# Side-chain edits in an antibody against a Luteitalea histidine kinase domain

A histidine on one of the target's helices offers an antibody both a flat ring to rest against and nitrogens for hydrogen bonding. The target is a Luteitalea signal transduction histidine kinase dimerisation/phosphoacceptor domain-containing protein, or possibly one domain of it.

Target sequence: MTDLGPLAELFHRLNNHLGIVLVNAELIETRCPDAGTRTRAADVVQAAVSALDAVKEIRRQLPEGLLDSR

Starting antibody Fv: VH: QVQLVQSGGGVVQPRRSLRLSCAASGFPVGDYTIHWVRQAPGKGLEWVAVIGHGTSYTYYADSVKGRFTVSRDNSKNTLYLQMNSLRAEDTSVYYCARLGYIIEGHTTLFLWFDTWGQGTLVTVSS VL: QPVLTQPPSASGSPGQRVTISCSGSSSDLGGESVNWYQQLPGTAPKLLIYSNDKRPSGVPDRFSGSKSGTSASLAISGLQSEDEAVYYCAANTLWSFFKPVFGGGTKLTVL

The predicted pose of the binder on its target:
Amino acid sequence: MTDLGPLAELFHRLNNHLGIVLVNAELIETRCPDAGTRTRAADVVQAAVSALDAVKEIRRQLPEGLLDSR
Amino acid sequence: QVQLVQSGGGVVQPRRSLRLSCAASGFPVGDYTIHWVRQAPGKGLEWVAVIGHGTSYTYYADSVKGRFTVSRDNSKNTLYLQMNSLRAEDTSVYYCARLGYIIEGHTTLFLWFDTWGQGTLVTVSS
Amino acid sequence: QPVLTQPPSASGSPGQRVTISCSGSSSDLGGESVNWYQQLPGTAPKLLIYSNDKRPSGVPDRFSGSKSGTSASLAISGLQSEDEAVYYCAANTLWSFFKPVFGGGTKLTVL
Repeated sequence: MTDLGPLAELFHRLNNHLGIVLVNAELIETRCPDAGTRTRAADVVQAAVSALDAVKEIRRQLPEGLLDSR
Repeated sequence: QVQLVQSGGGVVQPRRSLRLSCAASGFPVGDYTIHWVRQAPGKGLEWVAVIGHGTSYTYYADSVKGRFTVSRDNSKNTLYLQMNSLRAEDTSVYYCARLGYIIEGHTTLFLWFDTWGQGTLVTVSS
Repeated sequence: QPVLTQPPSASGSPGQRVTISCSGSSSDLGGESVNWYQQLPGTAPKLLIYSNDKRPSGVPDRFSGSKSGTSASLAISGLQSEDEAVYYCAANTLWSFFKPVFGGGTKLTVL
């Protein structure tokens, strides 16, 4: 059990999953010989980047003490 | 076997430009996320920039945004940091660092810098 | 200013055990693992501990790490003169595309 509050833990888990999506999609984009698959991987990469950016913005707008609650 | 070999530093006047190189060996530079981290003389480590795999993304510290650009040349297996409009506060040893990771149980991403370049000193002095 | 808090210095005599603390906010360390880097004088940082408590190949088992909540610790047992270095704690934050946050570094002196 972490010392995080429930909301902060959810943000960490969400970012974990988005990070996993990003690193795998990046690797498919750089290594796959099929151009169609590379294009789809690039779309996934951009969506993951945008989602990580959105999560960061959501966190920024929360009251400062909310993520530190237990 | 995995190495990052840096070059391109030196003494420059303020408002001038300099390009640092970070040559990778033992791995394709396009397959890894690489960061730039700097260290002012006698000070701690400060993050500067990141470039993802392939063409995925770049991000910069607010202190260098708009002045510094990271790029990659896969044919030379080399990463570059273009530093424009240099200021005295940019004086630092600049490191490139390769991001290592592991995924456990499909759910947990662990991250660390597994390889650092040897560092390149940039001195901005009038 | 460094994001993670470390004591600026630590010291010990050969053979002793020294601990170096590292603390941060919930957003910086709460769900993130902590890594430790050793910087010998005049050299680049080198990975010492990753994922809170794991040692890469070639790092002696007298180096150990731990993390509890928003606090982490590096312990060095059987202190040797070659351990004299600056030690940085760090975490790669998932909020900002794996951007690292660093401690200010702890200069270890072997007496």

All structures and binding outcomes here are computed rather than measured. Numbering is sequential along each chain.

In the starting model, the light chain meets that histidine, target H12, while the heavy chain follows the helix from target N16 to R31. Each mutant is built on, and compared with, the baseline, the best design so far.

(1) Changing heavy-chain L to A at position 109 and light-chain F to N at position 98 is expected to hurt greatly. In the baseline, the leucine covers target G19 and I20, and the phenylalanine covers target G19, L22 and V23. The mutant cannot be placed reliably, perhaps because a methyl group and a polar amide cover this nonpolar stretch poorly.

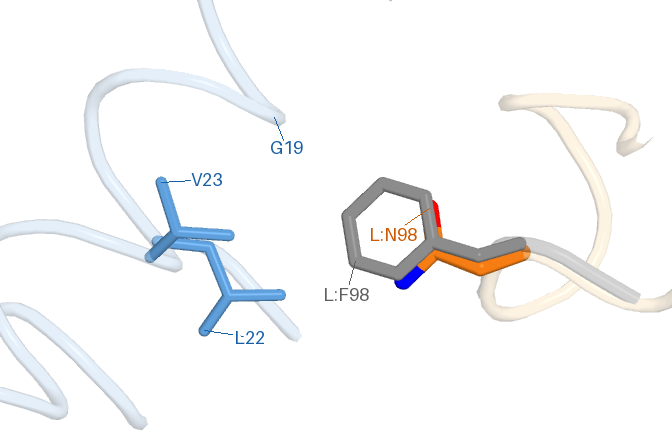
Light-chain F (gray) to N (orange) at position 98, overlaid on the baseline pose, with target G19, L22 and V23 (blue). The close-ups each come from a single predicted structure, whose polar contacts are dashed; the discussion ignores those that don't recur across predictions.

(2) Two light-chain edits, G to A at position 31 and E to T at position 32, leave the prediction about level. Both original residues hydrogen-bond to target H12, the glycine through its backbone. Alanine now rests against the histidine and threonine makes no lasting contact, so these bonds appear replaceable.

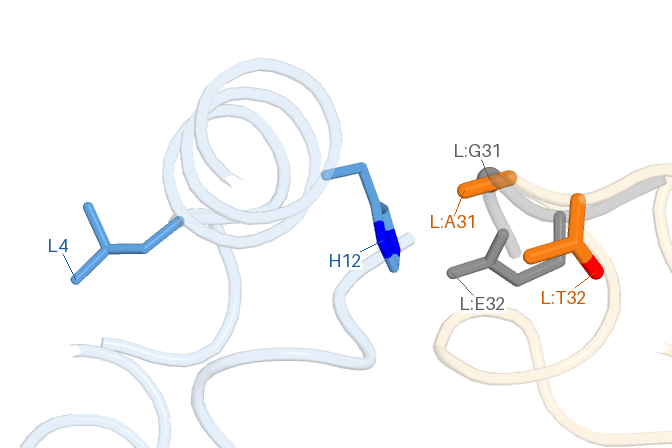
Light-chain G to A at position 31 and E to T at position 32, with target L4 and H12.

(3) The calculation disfavors heavy-chain S to F at position 56 with light-chain S to W at position 26. Phenylalanine has no hydroxyl and loses the serine's hydrogen bond to target E26. Tryptophan adds packing on target A8 and L67, and its backbone bonds to target D68 in place of H12. The added surface apparently does not repay the losses.

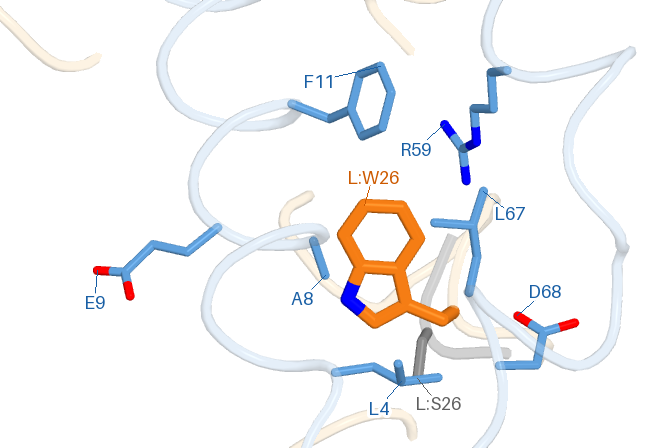
Light-chain S to W at position 26, with target residues including A8, L67 and D68.

(4) Light-chain L to M at position 94 with F to H at position 98 makes little predicted difference. Methionine stays on target N15 and exchanges N16 for G19, while histidine only grazes target L22 and V23. The phenylalanine's fuller packing therefore seems dispensable in this pairing.

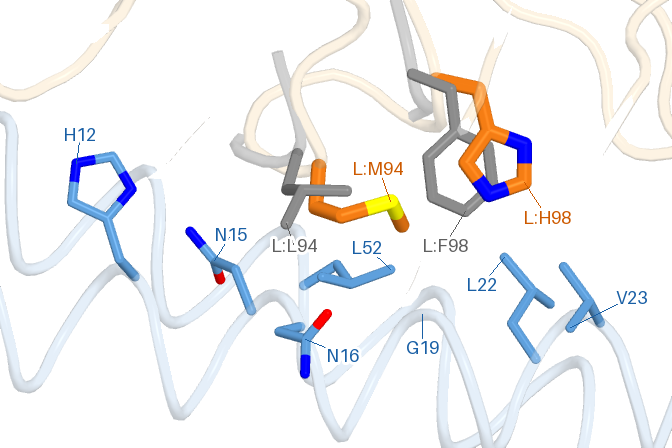
Light-chain L to M at position 94 and F to H at position 98, with target N15, G19, L22 and V23.

(5) Heavy-chain Y to I at position 57 with Y to K at position 101 is strongly disfavored by the calculation. The first tyrosine lies against target L22 and V49, the second against target V23. No dependable pose emerges for the mutant. Putting a charge beside valine is a plausible cost, though both rings are lost at once.

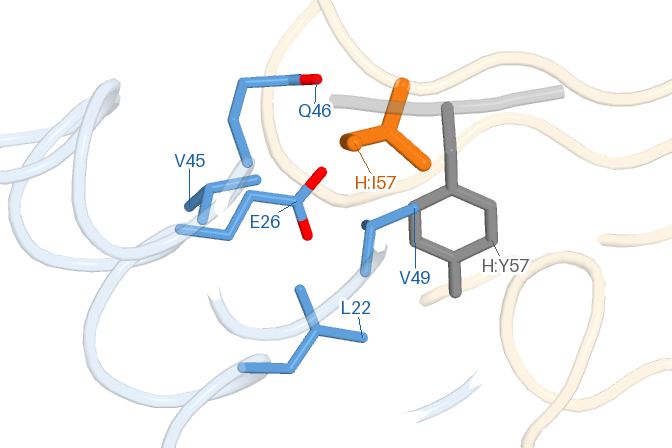
Heavy-chain Y to I at position 57, with target L22, E26 and V49.

(6) Editing heavy-chain H to E at position 106 and L to F at position 109 is expected to hurt. Neither new residue holds a contact. The histidine only brushes target I20 in the baseline, but the leucine supplies packing and a backbone hydrogen bond to target N16. The antibody shifts, gaining bonds to target E26 while heavy-chain I103 leaves target I20. A rigid ring may fit the leucine's space poorly.

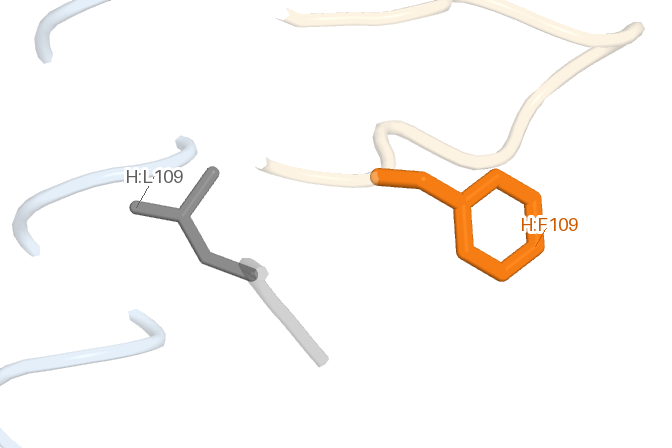
Heavy-chain L to F at position 109, with the baseline overlaid on the new pose and no target residue near enough to draw.

(7) With heavy-chain H to P at position 53 and light-chain W to F at position 95, predicted binding is essentially unchanged. Proline still touches target E26 but, lacking an amide hydrogen, cannot donate a backbone bond. Phenylalanine keeps target R59 and trades F11 for N15. Both edits may be harmless, or their effects may cancel.

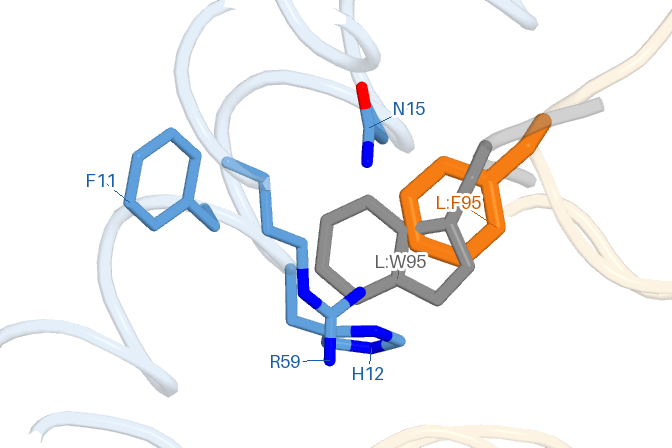
Light-chain W to F at position 95, with target F11, N15 and R59.

(8) Heavy-chain G to S at position 30 with light-chain G to Y at position 31 is favored by the calculation, and both edits enter the baseline. Serine, like glycine, only skims target T30. Tyrosine keeps the backbone bond to target H12, lies across target A8, E9 and H12, and hydrogen-bonds to the backbone of target G5. Heavy-chain Y59 also reaches target K56. The ring's added coverage may contribute, although neither edit is tested alone.

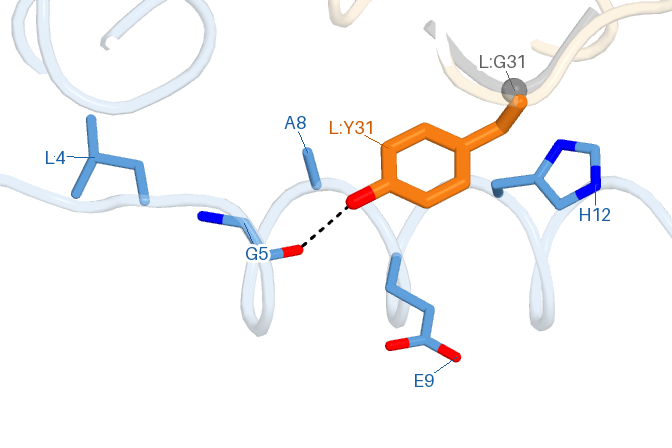
Light-chain G to Y at position 31, with target G5, A8, E9 and H12.

(9) Heavy-chain H to P at position 53 with T to G at position 55 is expected to hurt substantially. Proline again gives up the backbone bond to target E26, and glycine loses the threonine's hydrogen bonds to target E29. Contacts with target K56 and H17 also disappear. Since proline is tolerated in mutant 7, the glycine or the combined loss may matter more.

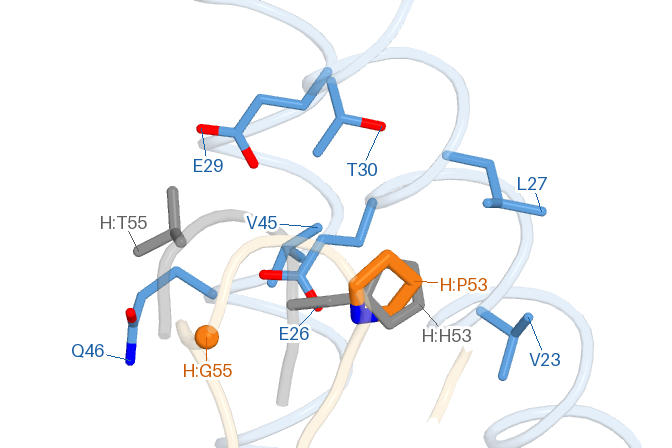
Heavy-chain H to P at position 53 and T to G at position 55, with target E26, L27 and E29.

(10) The calculation strongly disfavors heavy-chain T to L at position 108 with L to T at position 109. The new leucine packs against target I20 and V23, but position 109 lets go of target N16, G19 and I20. The pose moves, and heavy-chain I103 again leaves target I20. Leucine one step along the loop seems no substitute.

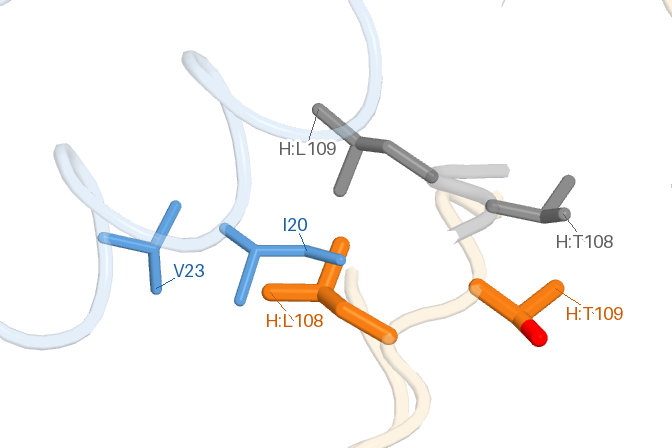
Heavy-chain T to L at position 108 and L to T at position 109, with target I20 and V23 and the baseline overlaid on the new pose.

(11) Heavy-chain Y to W at position 59 with I to L at position 103 is expected to hurt. Tryptophan touches target D53 and K56 but lacks the tyrosine's hydrogen bond to the lysine. Leucine remains on target I20, while some packing on target H17, V23 and L27 is lost elsewhere. Even conservative edits can apparently disturb the wider fit.

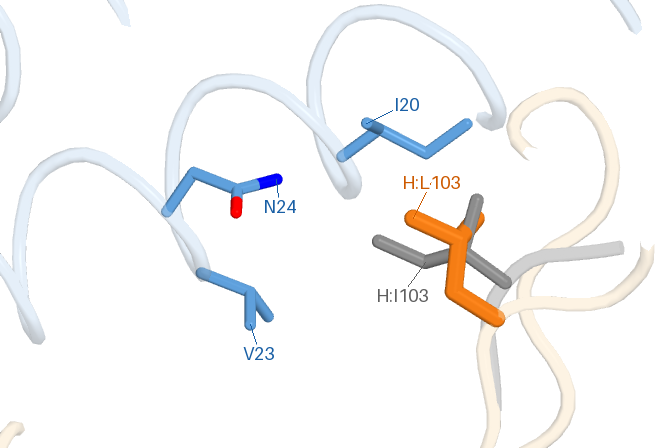
Heavy-chain I to L at position 103, with target I20, V23 and N24.

(12) Heavy-chain Y to L at position 57 with light-chain Y to W at position 31 is roughly neutral in the calculation. Leucine keeps target V49 and exchanges L22 for Q46, whereas tryptophan holds none of the light-chain tyrosine's contacts. New packing elsewhere on target V23, E26 and K56 may compensate, but the contacts do not fully explain the tie.

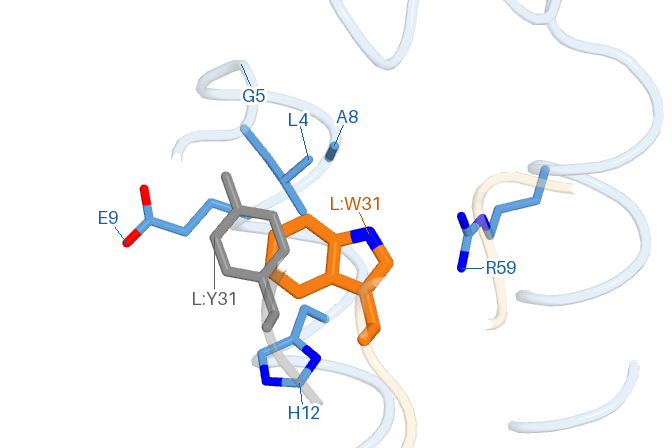
Light-chain Y to W at position 31, with target G5, A8, E9 and H12.

(13) Pairing heavy-chain G to P at position 54 with light-chain L to R at position 94 is disfavored by the calculation. Proline replaces a backbone bond to target E26 with packing on target E26, E29 and T30. Arginine leaves target N16, adds a backbone bond to N15 and leans on H12. Light-chain Y31 loses its hydrogen bonds, possibly through crowding around the histidine.

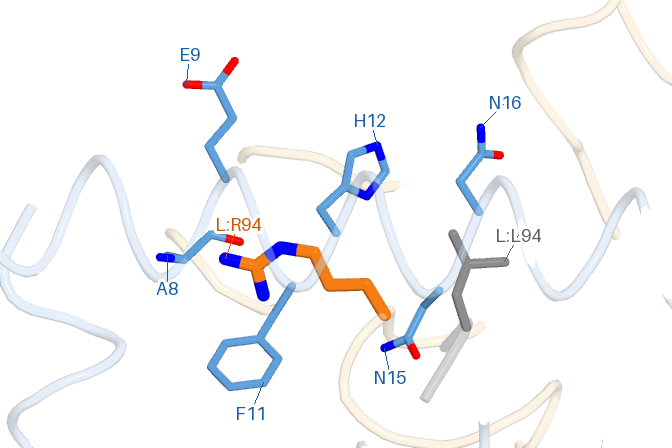
Light-chain L to R at position 94, with target H12, N15 and N16.

(14) Light-chain N to G at position 92 with W to F at position 95 is expected to help, and the baseline takes both edits. Position 92 has no persistent contact before or after. The tryptophan touches only target R59, whereas the smaller ring also reaches target F11 and N15, and heavy-chain Y59 gains a bond to target D53. Glycine may let the loop settle, since the same phenylalanine brings no net gain in mutant 7.

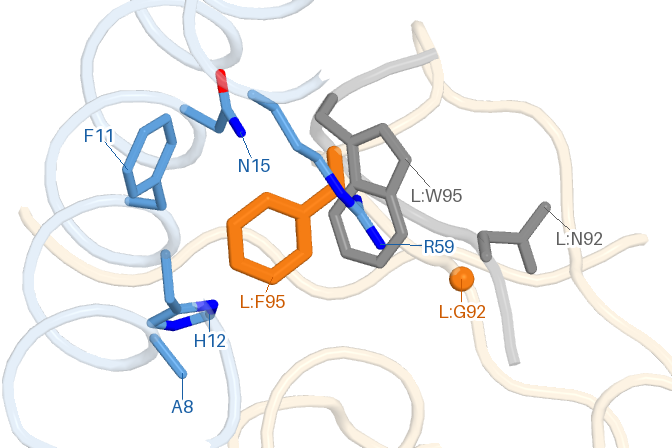
Light-chain N to G at position 92 and W to F at position 95, with target F11, N15 and R59.

(15) The calculation disfavors heavy-chain T to H at position 33 with light-chain T to D at position 93. Histidine turns a glancing contact with target E26 into a hydrogen bond, and position 93 stays off the target. However, heavy-chain Y59 loses its bond to target D53 and light-chain S26 leaves target L4, which may outweigh the gain.

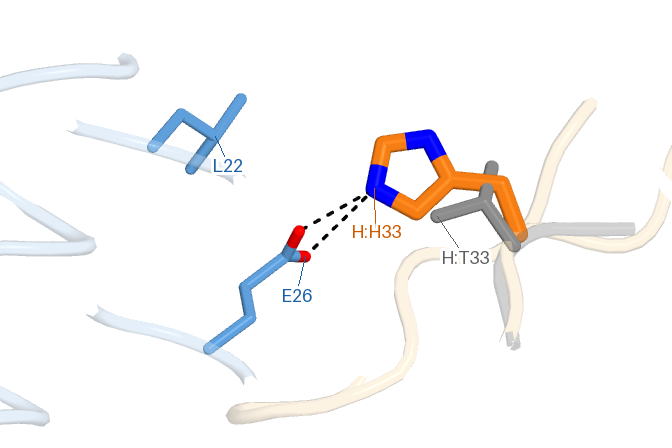
Heavy-chain T to H at position 33, with target L22 and E26.

(16) Heavy-chain H to P at position 53 with T to Y at position 107 is expected to hurt severely. Tyrosine preserves the backbone bond to target N16 and adds contact with target H17. Proline forfeits the bond to target E26, and some light-chain contacts with target L4 and D68 vanish. These changes only partly explain so large a drop.

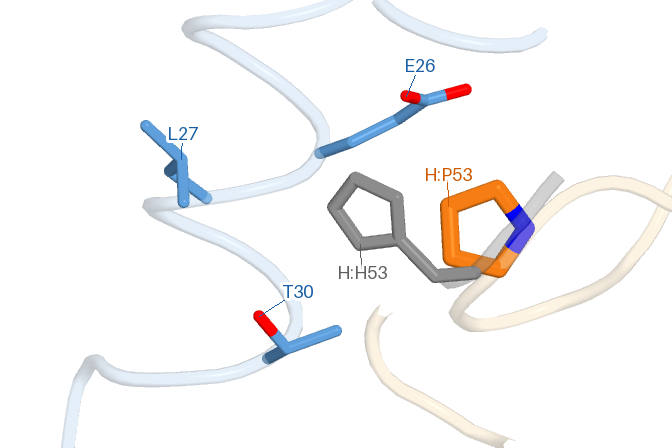
Heavy-chain H to P at position 53, with target E26, L27 and T30.

(17) Changing heavy-chain D to E at position 31 and light-chain D to I at position 28 is expected to hurt. Glutamate retains the salt bridge to target R31 and adds packing. Uncharged isoleucine loses the bridge to target R59, and its loop releases target L4, making this the likelier source of the cost.

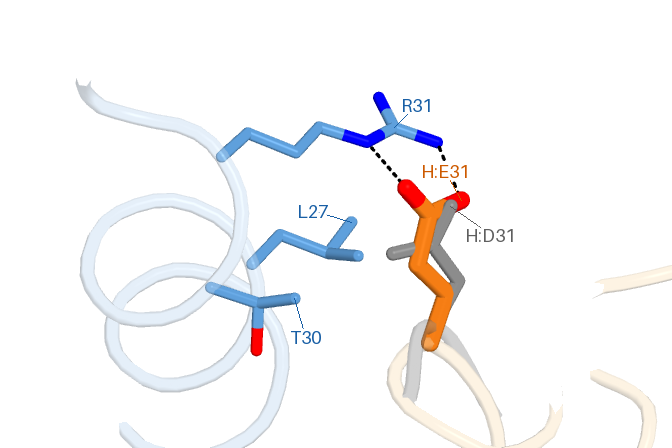
Heavy-chain D to E at position 31, with target L27, T30 and R31.

(18) Heavy-chain H to T at position 53 with light-chain F to E at position 95 is heavily disfavored by the calculation. Threonine touches target E26 without the backbone bond. Glutamate leaves target F11 and N15 and meets R59 without forming a salt bridge, while light-chain D28 loses its own bridge to that arginine. A second acid seems a poor exchange for the ring.

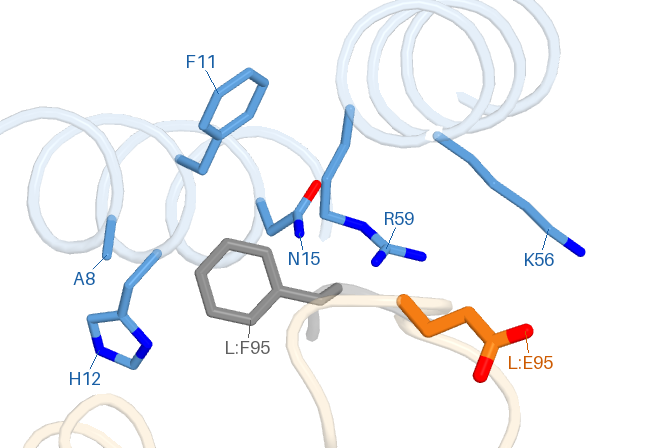
Light-chain F to E at position 95, with target F11, N15 and R59.

The best design overall is mutant 14, which the calculation strongly favors over the start. It carries heavy-chain G to S at position 30, and light-chain G to Y at position 31, N to G at position 92 and W to F at position 95.

Final sequence: VH: QVQLVQSGGGVVQPRRSLRLSCAASGFPVSDYTIHWVRQAPGKGLEWVAVIGHGTSYTYYADSVKGRFTVSRDNSKNTLYLQMNSLRAEDTSVYYCARLGYIIEGHTTLFLWFDTWGQGTLVTVSS VL: QPVLTQPPSASGSPGQRVTISCSGSSSDLGYESVNWYQQLPGTAPKLLIYSNDKRPSGVPDRFSGSKSGTSASLAISGLQSEDEAVYYCAAGTLFSFFKPVFGGGTKLTVL

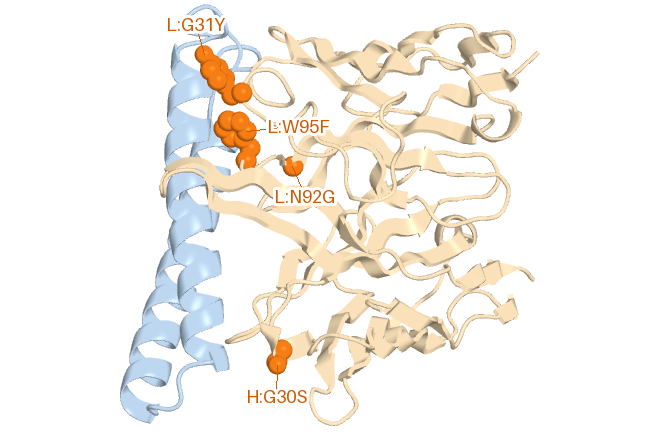
The final complex, with the target pale blue, the antibody pale orange and side chains that differ from the start as orange spheres.

The predictions favor nonpolar cover over target G19, I20 and V23, supplied by heavy-chain Y101, I103 and L109. Every mutant replacing that leucine fares worse, although each also carries a second edit. Around this center, they favor hydrogen bonds from heavy-chain positions 53 to 56 to target E26 and E29, a tyrosine at heavy-chain position 59 near target D53, and acids at heavy-chain position 31 and light-chain position 28 facing target R31 and R59.

On the light chain, the favored combination places Y31 beside target H12 and, with G92 in the loop, F95 against target F11, N15 and R59. Light-chain positions 31 and 98 and heavy-chain position 57 tolerate some variation. The predictions argue against stripping or charging the nonpolar center, putting an acid at light-chain position 95, and giving up the polar contacts to target E26, E29 and R59 in exchange for extra bulk.